Client: The target is a RidA family protein from Parvibaculaceae: MAREKDCRHFFGDTEKAIGFSQVVKAGNVLYVSGVLAVDENLQVVGEGDMTAQVAQVYANLGRILSANGASFQDVVKETVFATDLAALAGALAPRKAAFDADGAYVPASTMVQITGLFLPGAMIEVEMIAHLEG

The starting minibinder is: SVKSILDFIGSGNYTPEELEKYIKMAKAEIKRLKANKDLSEEDRKELRTLKAALSFLKSILKWMQ

The predicted pose of the binder on its target:
Amino acid sequence: MAREKDCRHFFGDTEKAIGFSQVVKAGNVLYVSGVLAVDENLQVVGEGDMTAQVAQVYANLGRILSANGASFQDVVKETVFATDLAALAGALAPRKAAFDADGAYVPASTMVQITGLFLPGAMIEVEMIAHLEG
Amino acid sequence: SVKSILDFIGSGNYTPEELEKYIKMAKAEIKRLKANKDLSEEDRKELRTLKAALSFLKSILKWMQ
């Protein structure tokens, strides 16, 4: 099984040391690990501000997809984990903007509330599955 | 060193005492690199790695408290 790991944008050698891949490619499918609202130093941005965190997560996702030869057009499934769904419901404009910018139709989507995320202050995490054109 | 910090992270065996030790180490290395105004591309990559490692270590320590 050929696997490709892409740690380029935020976690690099630290991500490898923690023991997960940002992206795994299996055939023409990309499995994107959950992305948090962090900068390139793994520091949470936009704490207490769901709109800012949504914007940061989808910006991070866009960079990760692009680095792996994909765009939001290739995304078939997302799962959104949020600490506050009421806040999320009012903060989805940056998500729509991200898909619109790539001319992408919205994917299959799951949005659920959870009690907490790995990094303190993180309010949203999004994982994705993308299908590359052959 | 960056290597020793990454090896500790990869070990998965975290205690508050060891986390505090490696947090101090990461902070010292970051300070050393920032004091050098002629950072190479390797130094800038190392700086980014150290900042990410520091953020991870601090987060683990916070969860243990």

Consultant: Every structure and outcome here is a computed prediction, with no experimental confirmation.

Client: How would you classify Phe56→Tyr, in the binder's third helix: affinity-enhancing, affinity-reducing or neutral?

Consultant: The starting design has no reliable placement on the target, so Phe56 has no clear partners. The prediction is neutral. Adding a hydroxyl leaves the placement unresolved, and the start remains the current lead.

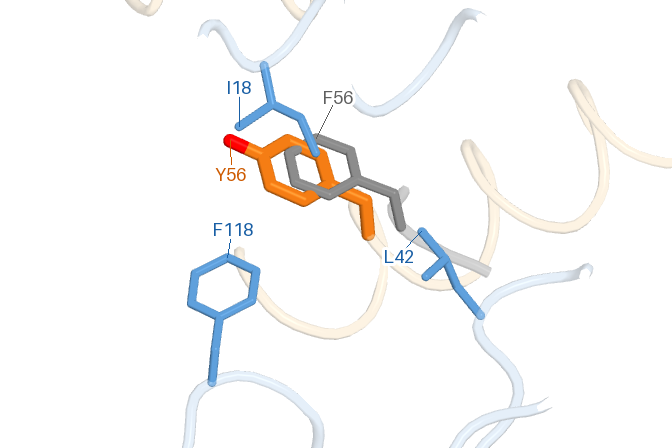
Phe56→Tyr with target Ile18, Leu42 and Phe118, showing the old side chain in gray, the new in orange and target residues in blue. Throughout, dashed lines are the polar contacts of just the one model drawn; the description keeps to bonds found in a majority of the models.

Client: Characterise the binding outcome of Thr49→Gln, in the same helix.

Consultant: Thr49 likewise has no assignable contacts. Predicted binding is unchanged. The longer polar side chain still leaves the binder's position uncertain.

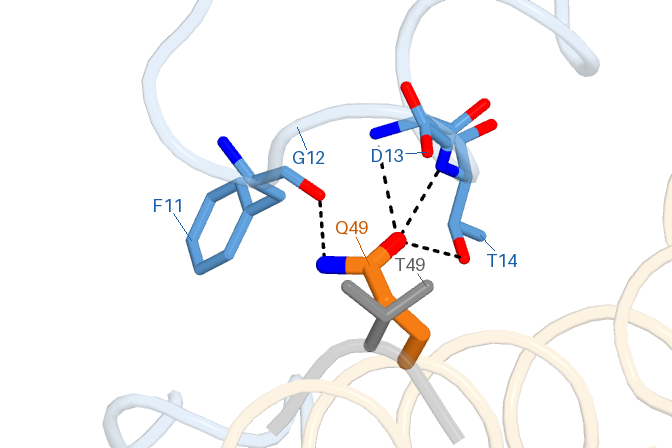
Thr49→Gln with target Phe11, Gly12, Asp13 and Thr14.

Client: Is the variant with Lys51→Ser and Phe56→Val a stronger binder than the current lead?

Consultant: Neither old residue has defined partners. No, it is predicted to be about equivalent, and is not kept. A credible arrangement does emerge: binder Val56 meets target Ile18 and Phe118, while Ser51 touches target Asn41 and makes a backbone hydrogen bond to Gln43.

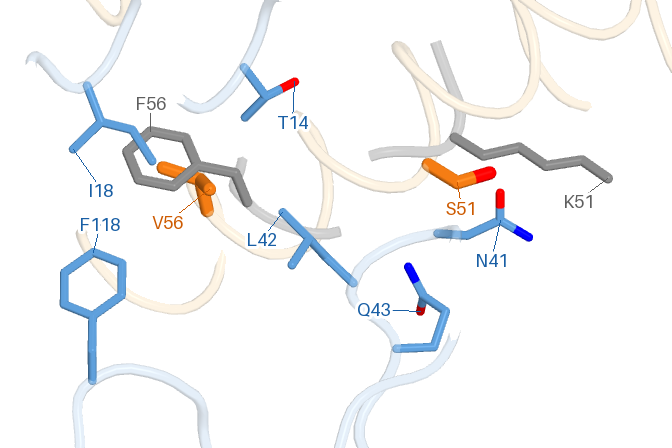
Lys51→Ser and Phe56→Val with target Ile18, Asn41, Gln43 and Phe118.

Client: Should Ala52→Arg with Phe56→Val be avoided?

Consultant: These third-helix positions also start without clear contacts. No, the pair greatly boosts predicted binding and becomes the current lead. Arg52 hydrogen-bonds to the backbone of target loop residues Phe11 and Glu40, and rests against Phe11, Thr14, Asn41 and Leu42. Binder Val56 meets the target's hydrophobic Ile18 and Phe118. Since valine brings no gain alongside Ser51, arginine bridging two loops is probably the key, though it may need the valine.

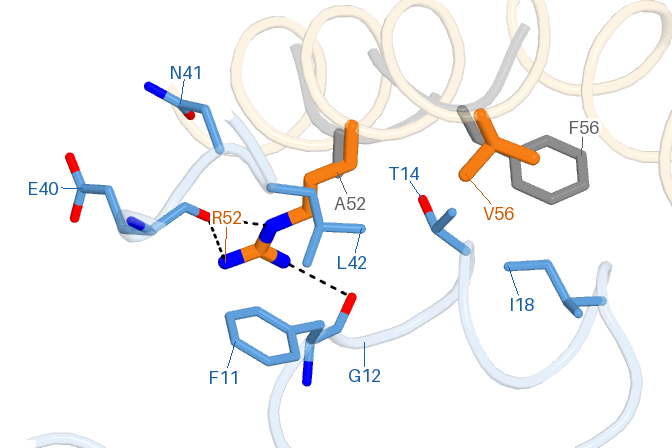
Ala52→Arg and Phe56→Val with target Phe11, Thr14, Ile18, Glu40, Asn41 and Leu42.

Client: What is your verdict on Arg52→Lys with Ser55→Ile: a help, a hindrance or neither?

Consultant: Arg52 bridges those loops, and Ser55 touches target Leu42 and hydrogen-bonds to its backbone. A predicted hindrance. Lys52 keeps both backbone bonds but stops packing against target Phe11, and Ile55 keeps its contact without the hydrogen bond. Binder Lys51 and Ser59 lose contacts too. Either edit could be responsible.

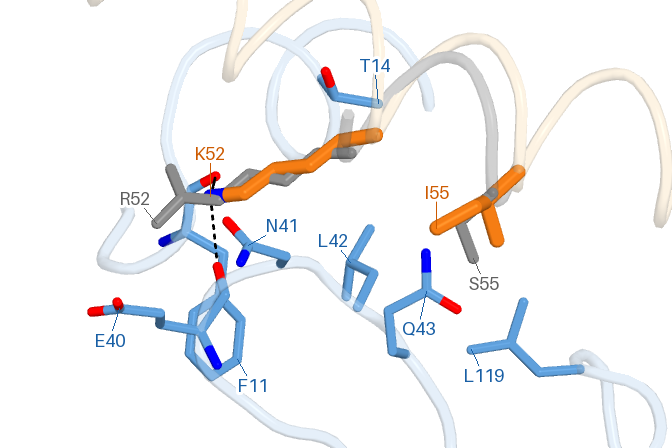
Arg52→Lys and Ser55→Ile with target Phe11, Glu40 and Leu42.

Client: Classify the variant with Lys51→Leu and Ser59→Asn.

Consultant: Lys51 lies against target Asn41; Ser59, further along the third helix, touches target Phe118 and Leu119 and hydrogen-bonds to the Phe118 backbone. Affinity-reducing, as modelled. Leu51 keeps its partner, but Asn59 loses the bond and shifts to target Leu119 and Pro120, which binder Trp63 now also touches. Binder Val56 loses target Phe118, so perhaps the larger residue at 59 displaces that loop.

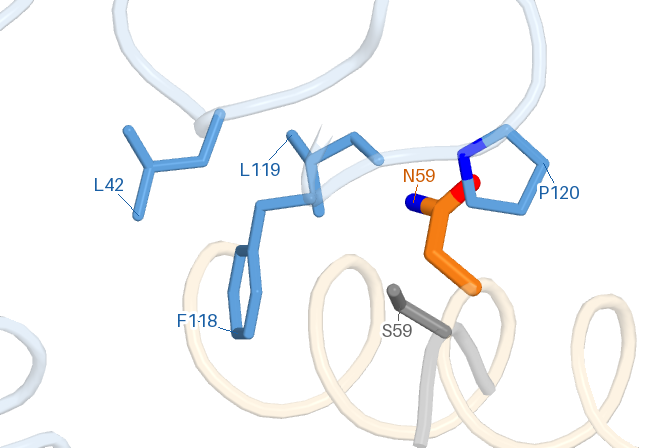
Ser59→Asn with target Leu42, Phe118, Leu119 and Pro120.

Client: How would you characterise Arg48→Asp with Arg52→Ala?

Consultant: Arg48, in the third helix, only grazes target Asn41, whereas Arg52 makes the loop bridge. Predicted binding is severely impaired, and the binder has no dependable placement. Alanine cannot reach across the loops, which is the likely cause, though an acid near target Glu40 may contribute.

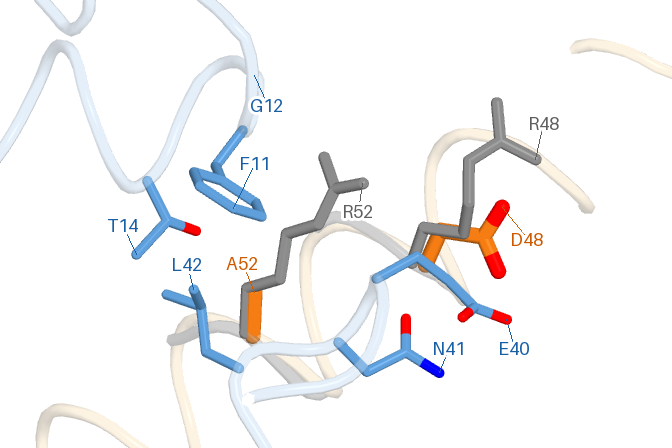
Arg48→Asp and Arg52→Ala with target Phe11, Glu40, Asn41 and Leu42.

Client: Does Ile9→Tyr with Arg48→Glu give a stronger binder than the current lead?

Consultant: Ile9, in the first helix, sits against Ala17 and Ile18 on a target helix; binder Arg48 skims target Asn41. No, it is predicted to be far weaker. Tyr9 leaves target Ile18, touches Asp13 and Ala17, and hydrogen-bonds to Thr14, while binder Glu48 stays peripheral. Binder Arg52 gains a salt bridge to target Asp13 but loses its bond to Phe11, suggesting that the new contacts disturb a more valuable one.

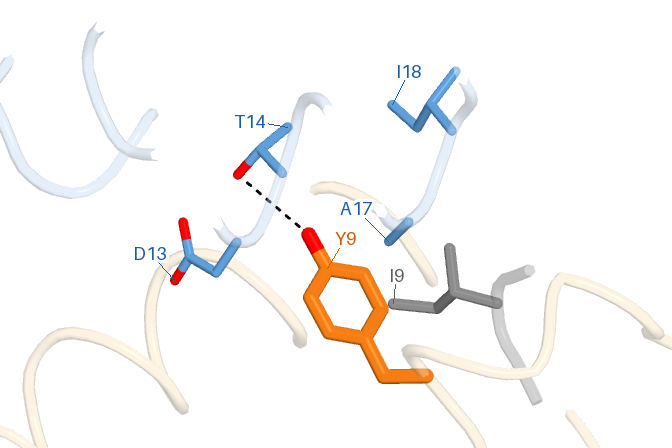
Ile9→Tyr with target Asp13, Thr14, Ala17 and Ile18.

Client: Should I avoid Ala53→Arg with Lys62→Glu?

Consultant: On the third helix, Ala53 just reaches target Thr14, and Lys62 leans on target Pro120. Yes, predicted binding drops sharply. No trustworthy arrangement remains, so contacts cannot show why. Arginine may not fit where alanine sits, but the charge reversal could also matter.

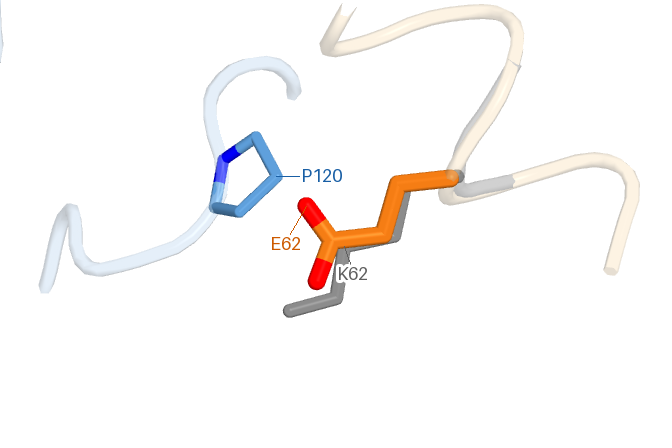
Lys62→Glu with target Pro120, the variant overlaid on the earlier design's pose.

Client: Could you give me your verdict on Lys62→Tyr alone?

Consultant: Lys62's partner is target Pro120. A help, by prediction, and this variant becomes the current lead. Tyr62 touches the same proline, although binder Trp63 loses its packing against target Phe118. Aromatic rings often stack well on proline, which plausibly explains the gain.

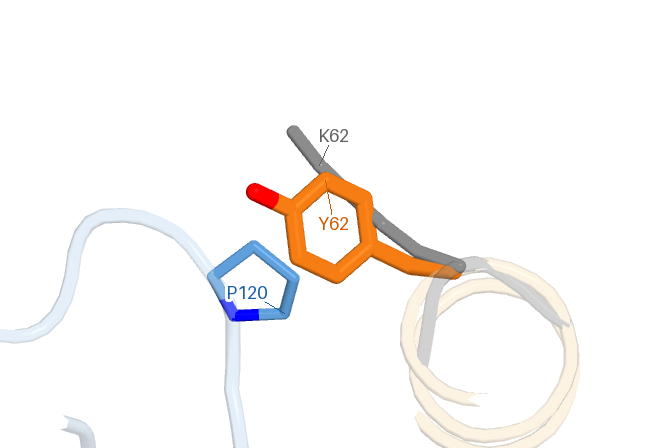
Lys62→Tyr with target Pro120.

Client: How does Arg48→Leu classify?

Consultant: Arg48 now brushes target Glu40 and Asn41. Neutral in predicted affinity, so it is not kept. Leu48 makes fuller contact with both, while binder Ser59 loses its hydrogen bond to target Phe118. These changes may cancel, or neither may matter much.

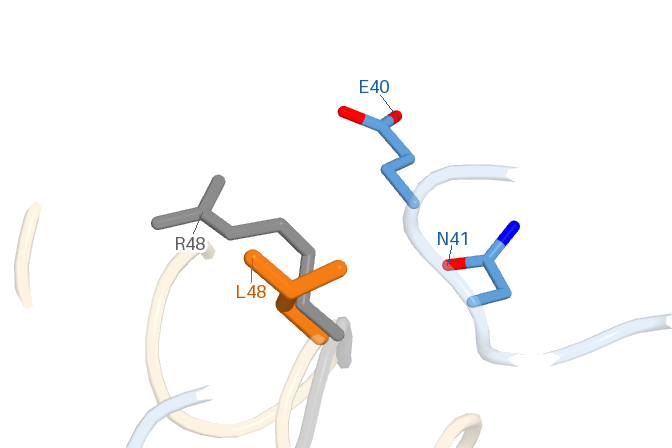
Arg48→Leu with target Glu40 and Asn41.

Client: Characterise the outcome of Leu6→Thr with Ile60→Met.

Consultant: First-helix Leu6 covers target Asp13 and Ala17; third-helix Ile60 meets target Phe118. Modelled binding is impaired. Thr6 retains only a glancing contact with target Ala17, as does Met60 with target Phe118. Looser hydrophobic packing is the probable cost, though the edits cannot be separated here.

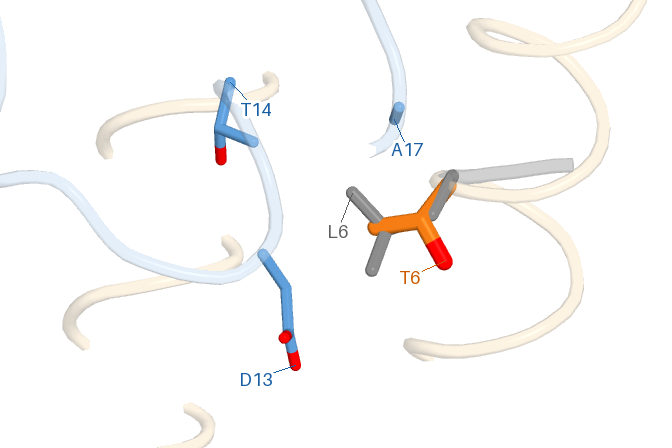
Leu6→Thr with target Asp13, Thr14 and Ala17.

Client: Is the Arg48→Lys variant stronger than the current lead?

Consultant: Arg48 has only light contact with target Glu40 and Asn41. No, computed binding is about equivalent, and arginine stays. Lys48 forms a salt bridge with target Glu40, but at an interface's edge, competition from water may leave such a pair worth little.

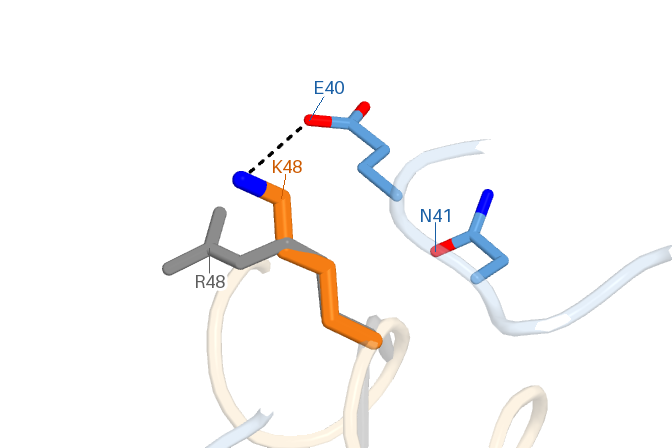
Arg48→Lys with target Glu40 and Asn41.

Client: Should Leu6→Met with Ser59→Gln be avoided?

Consultant: Leu6 contacts target Asp13 and Ala17; Ser59 nestles against target Phe118 and Leu119, bonding to the former's backbone. Yes, expected binding falls steeply, and the binder's position becomes uncertain. Glutamine may crowd the loop, echoing the asparagine variant, but methionine could share the blame.

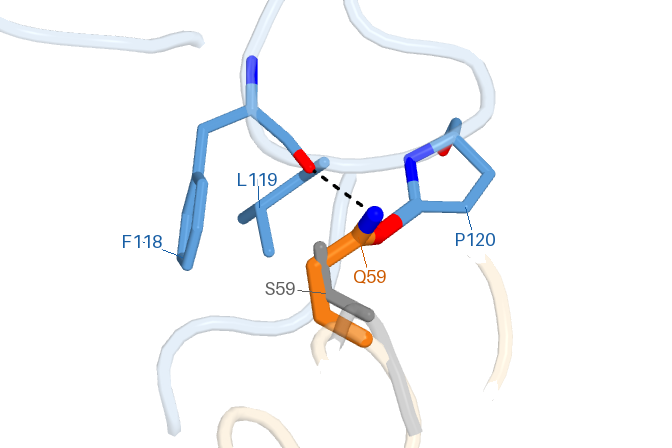
Ser59→Gln with target Phe118, Leu119 and Pro120.

Client: Is Thr49→Glu with Ser59→Ala a help, a hindrance or neither?

Consultant: Thr49 hardly reaches target Thr14, and Ser59 has those same loop contacts. A predicted help, and both edits enter the current lead. Glu49 lies against target Gly12 and Asp13 and hydrogen-bonds to the backbone of Asp13 and Thr14, and to Thr14's side chain. It probably caps the start of that helix, where free backbone NH groups welcome an acid despite Asp13's nearby negative charge. Binder Ala59 keeps the packing without the hydrogen bond, and Leu6 gains target Thr14. Neither edit can take sole credit.

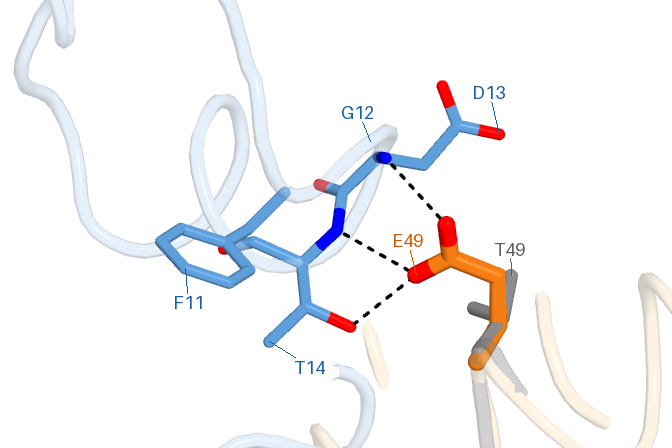
Thr49→Glu with target Phe11, Gly12, Asp13 and Thr14.

Client: Classify the variant with Arg52→Met and Tyr62→Ile.

Consultant: Arg52 bonds to the backbone of target Phe11 and Glu40; Tyr62 rests on target Pro120. Strongly affinity-reducing, as predicted. Both replacements keep their packing partners, but methionine loses the hydrogen bonds, and binder Glu49 loses some contacts. Filling the space is apparently insufficient, though losing the aromatic ring may also hurt.

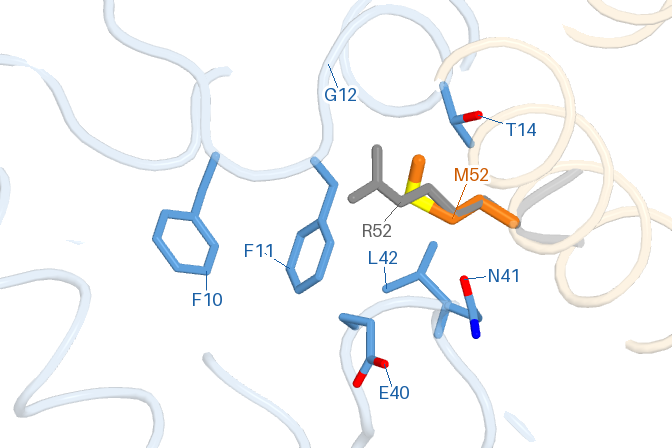
Arg52→Met with target Phe11, Thr14, Glu40, Asn41 and Leu42.

Client: What is the binding outcome of Arg48→Leu with Ile60→Ala?

Consultant: Arg48 grazes target Glu40 and Asn41, and Ile60 contacts target Phe118. Predicted binding is essentially unchanged, so the current lead stands. Leu48 sits more snugly against its partners, while Ala60 nearly loses target Phe118. Binder Trp63 now packs there, possibly compensating.

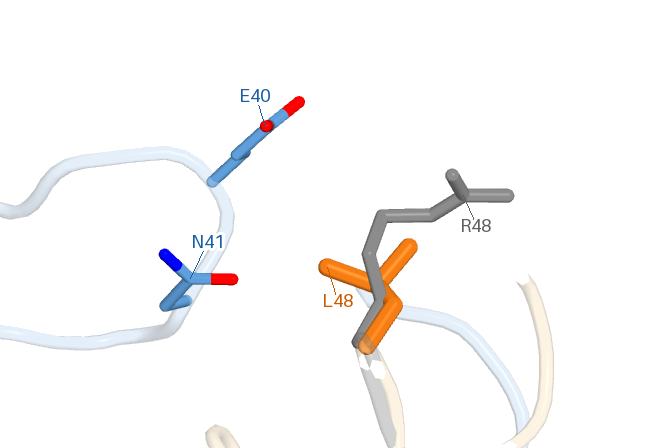
Arg48→Leu with target Glu40 and Asn41.

Client: Does Arg52→Tyr make a stronger binder than the current lead?

Consultant: Arg52 links the backbones of target Phe11 and Glu40. No, the prediction is far weaker. Tyr52 touches target Phe11, Thr14, Glu15, Ile18 and Leu42 but makes neither hydrogen bond, and binder Glu49 and Ser55 lose contacts. This lone edit suggests that aromatic bulk cannot replace arginine's reach and hydrogen-bond donors.

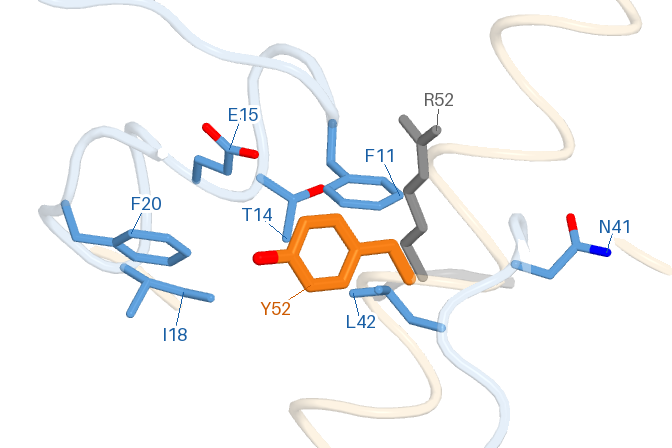
Arg52→Tyr with target Phe11, Thr14, Glu15, Ile18 and Leu42.

Client: Should Gly10→Ile with Lys51→Arg be avoided?

Consultant: First-helix Gly10 lightly touches target Ala17, and Lys51 lies along target Asn41. Not necessarily; the pair is predicted to be neutral, and is not kept. Ile10 settles against target Ala17, while Arg51 keeps its partner and adds a backbone hydrogen bond to target Gln43. The contacts do not explain the lack of gain.

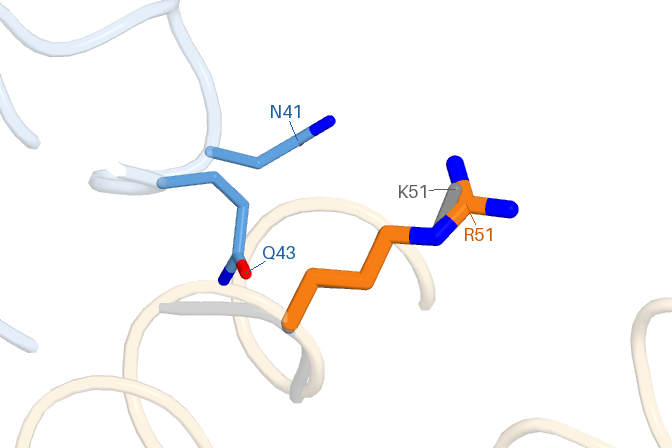
Lys51→Arg with target Asn41 and Gln43.

Client: Which design is best overall?

Consultant: The one carrying Thr49→Glu, Ala52→Arg, Phe56→Val, Ser59→Ala and Lys62→Tyr, with a confidently modelled interface and far better predicted binding than the start: SVKSILDFIGSGNYTPEELEKYIKMAKAEIKRLKANKDLSEEDRKELRELKRALSVLKAILYWMQ

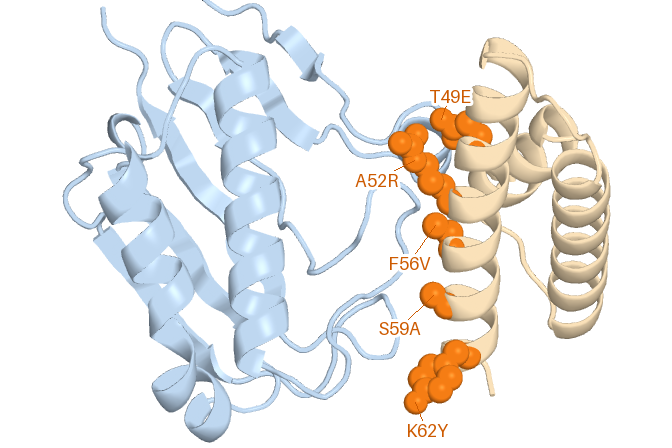
The final complex, with the target pale blue, the binder pale orange and side chains that differ from the start as orange spheres.

Client: What does this target want from a binder?

Consultant: The predictions favor a helix that hydrogen-bonds to the target's exposed backbone. Arginine at binder position 52 is central, bridging target Phe11 and Glu40. On either side, binder Glu49 engages target Asp13 and Thr14, and binder Ser55 bonds to target Leu42.

They also favor close nonpolar packing: binder Leu6 and Ile9 against the target helix around Ala17, Val56 between target Ile18 and Phe118, a small residue at 59 beside target Phe118 and Leu119, and tyrosine at 62 on target Pro120. Binder Ile60 and Trp63 also meet target Phe118, though Ile60 appears replaceable.

They disfavor replacing Arg52 and, on the less certain evidence of paired edits, larger residues at binder positions 9, 53, 55 and 59, changes to Leu6, and acids at 48 or 62. Extra contacts at binder positions 10, 48 and 51 bring no clear predicted benefit.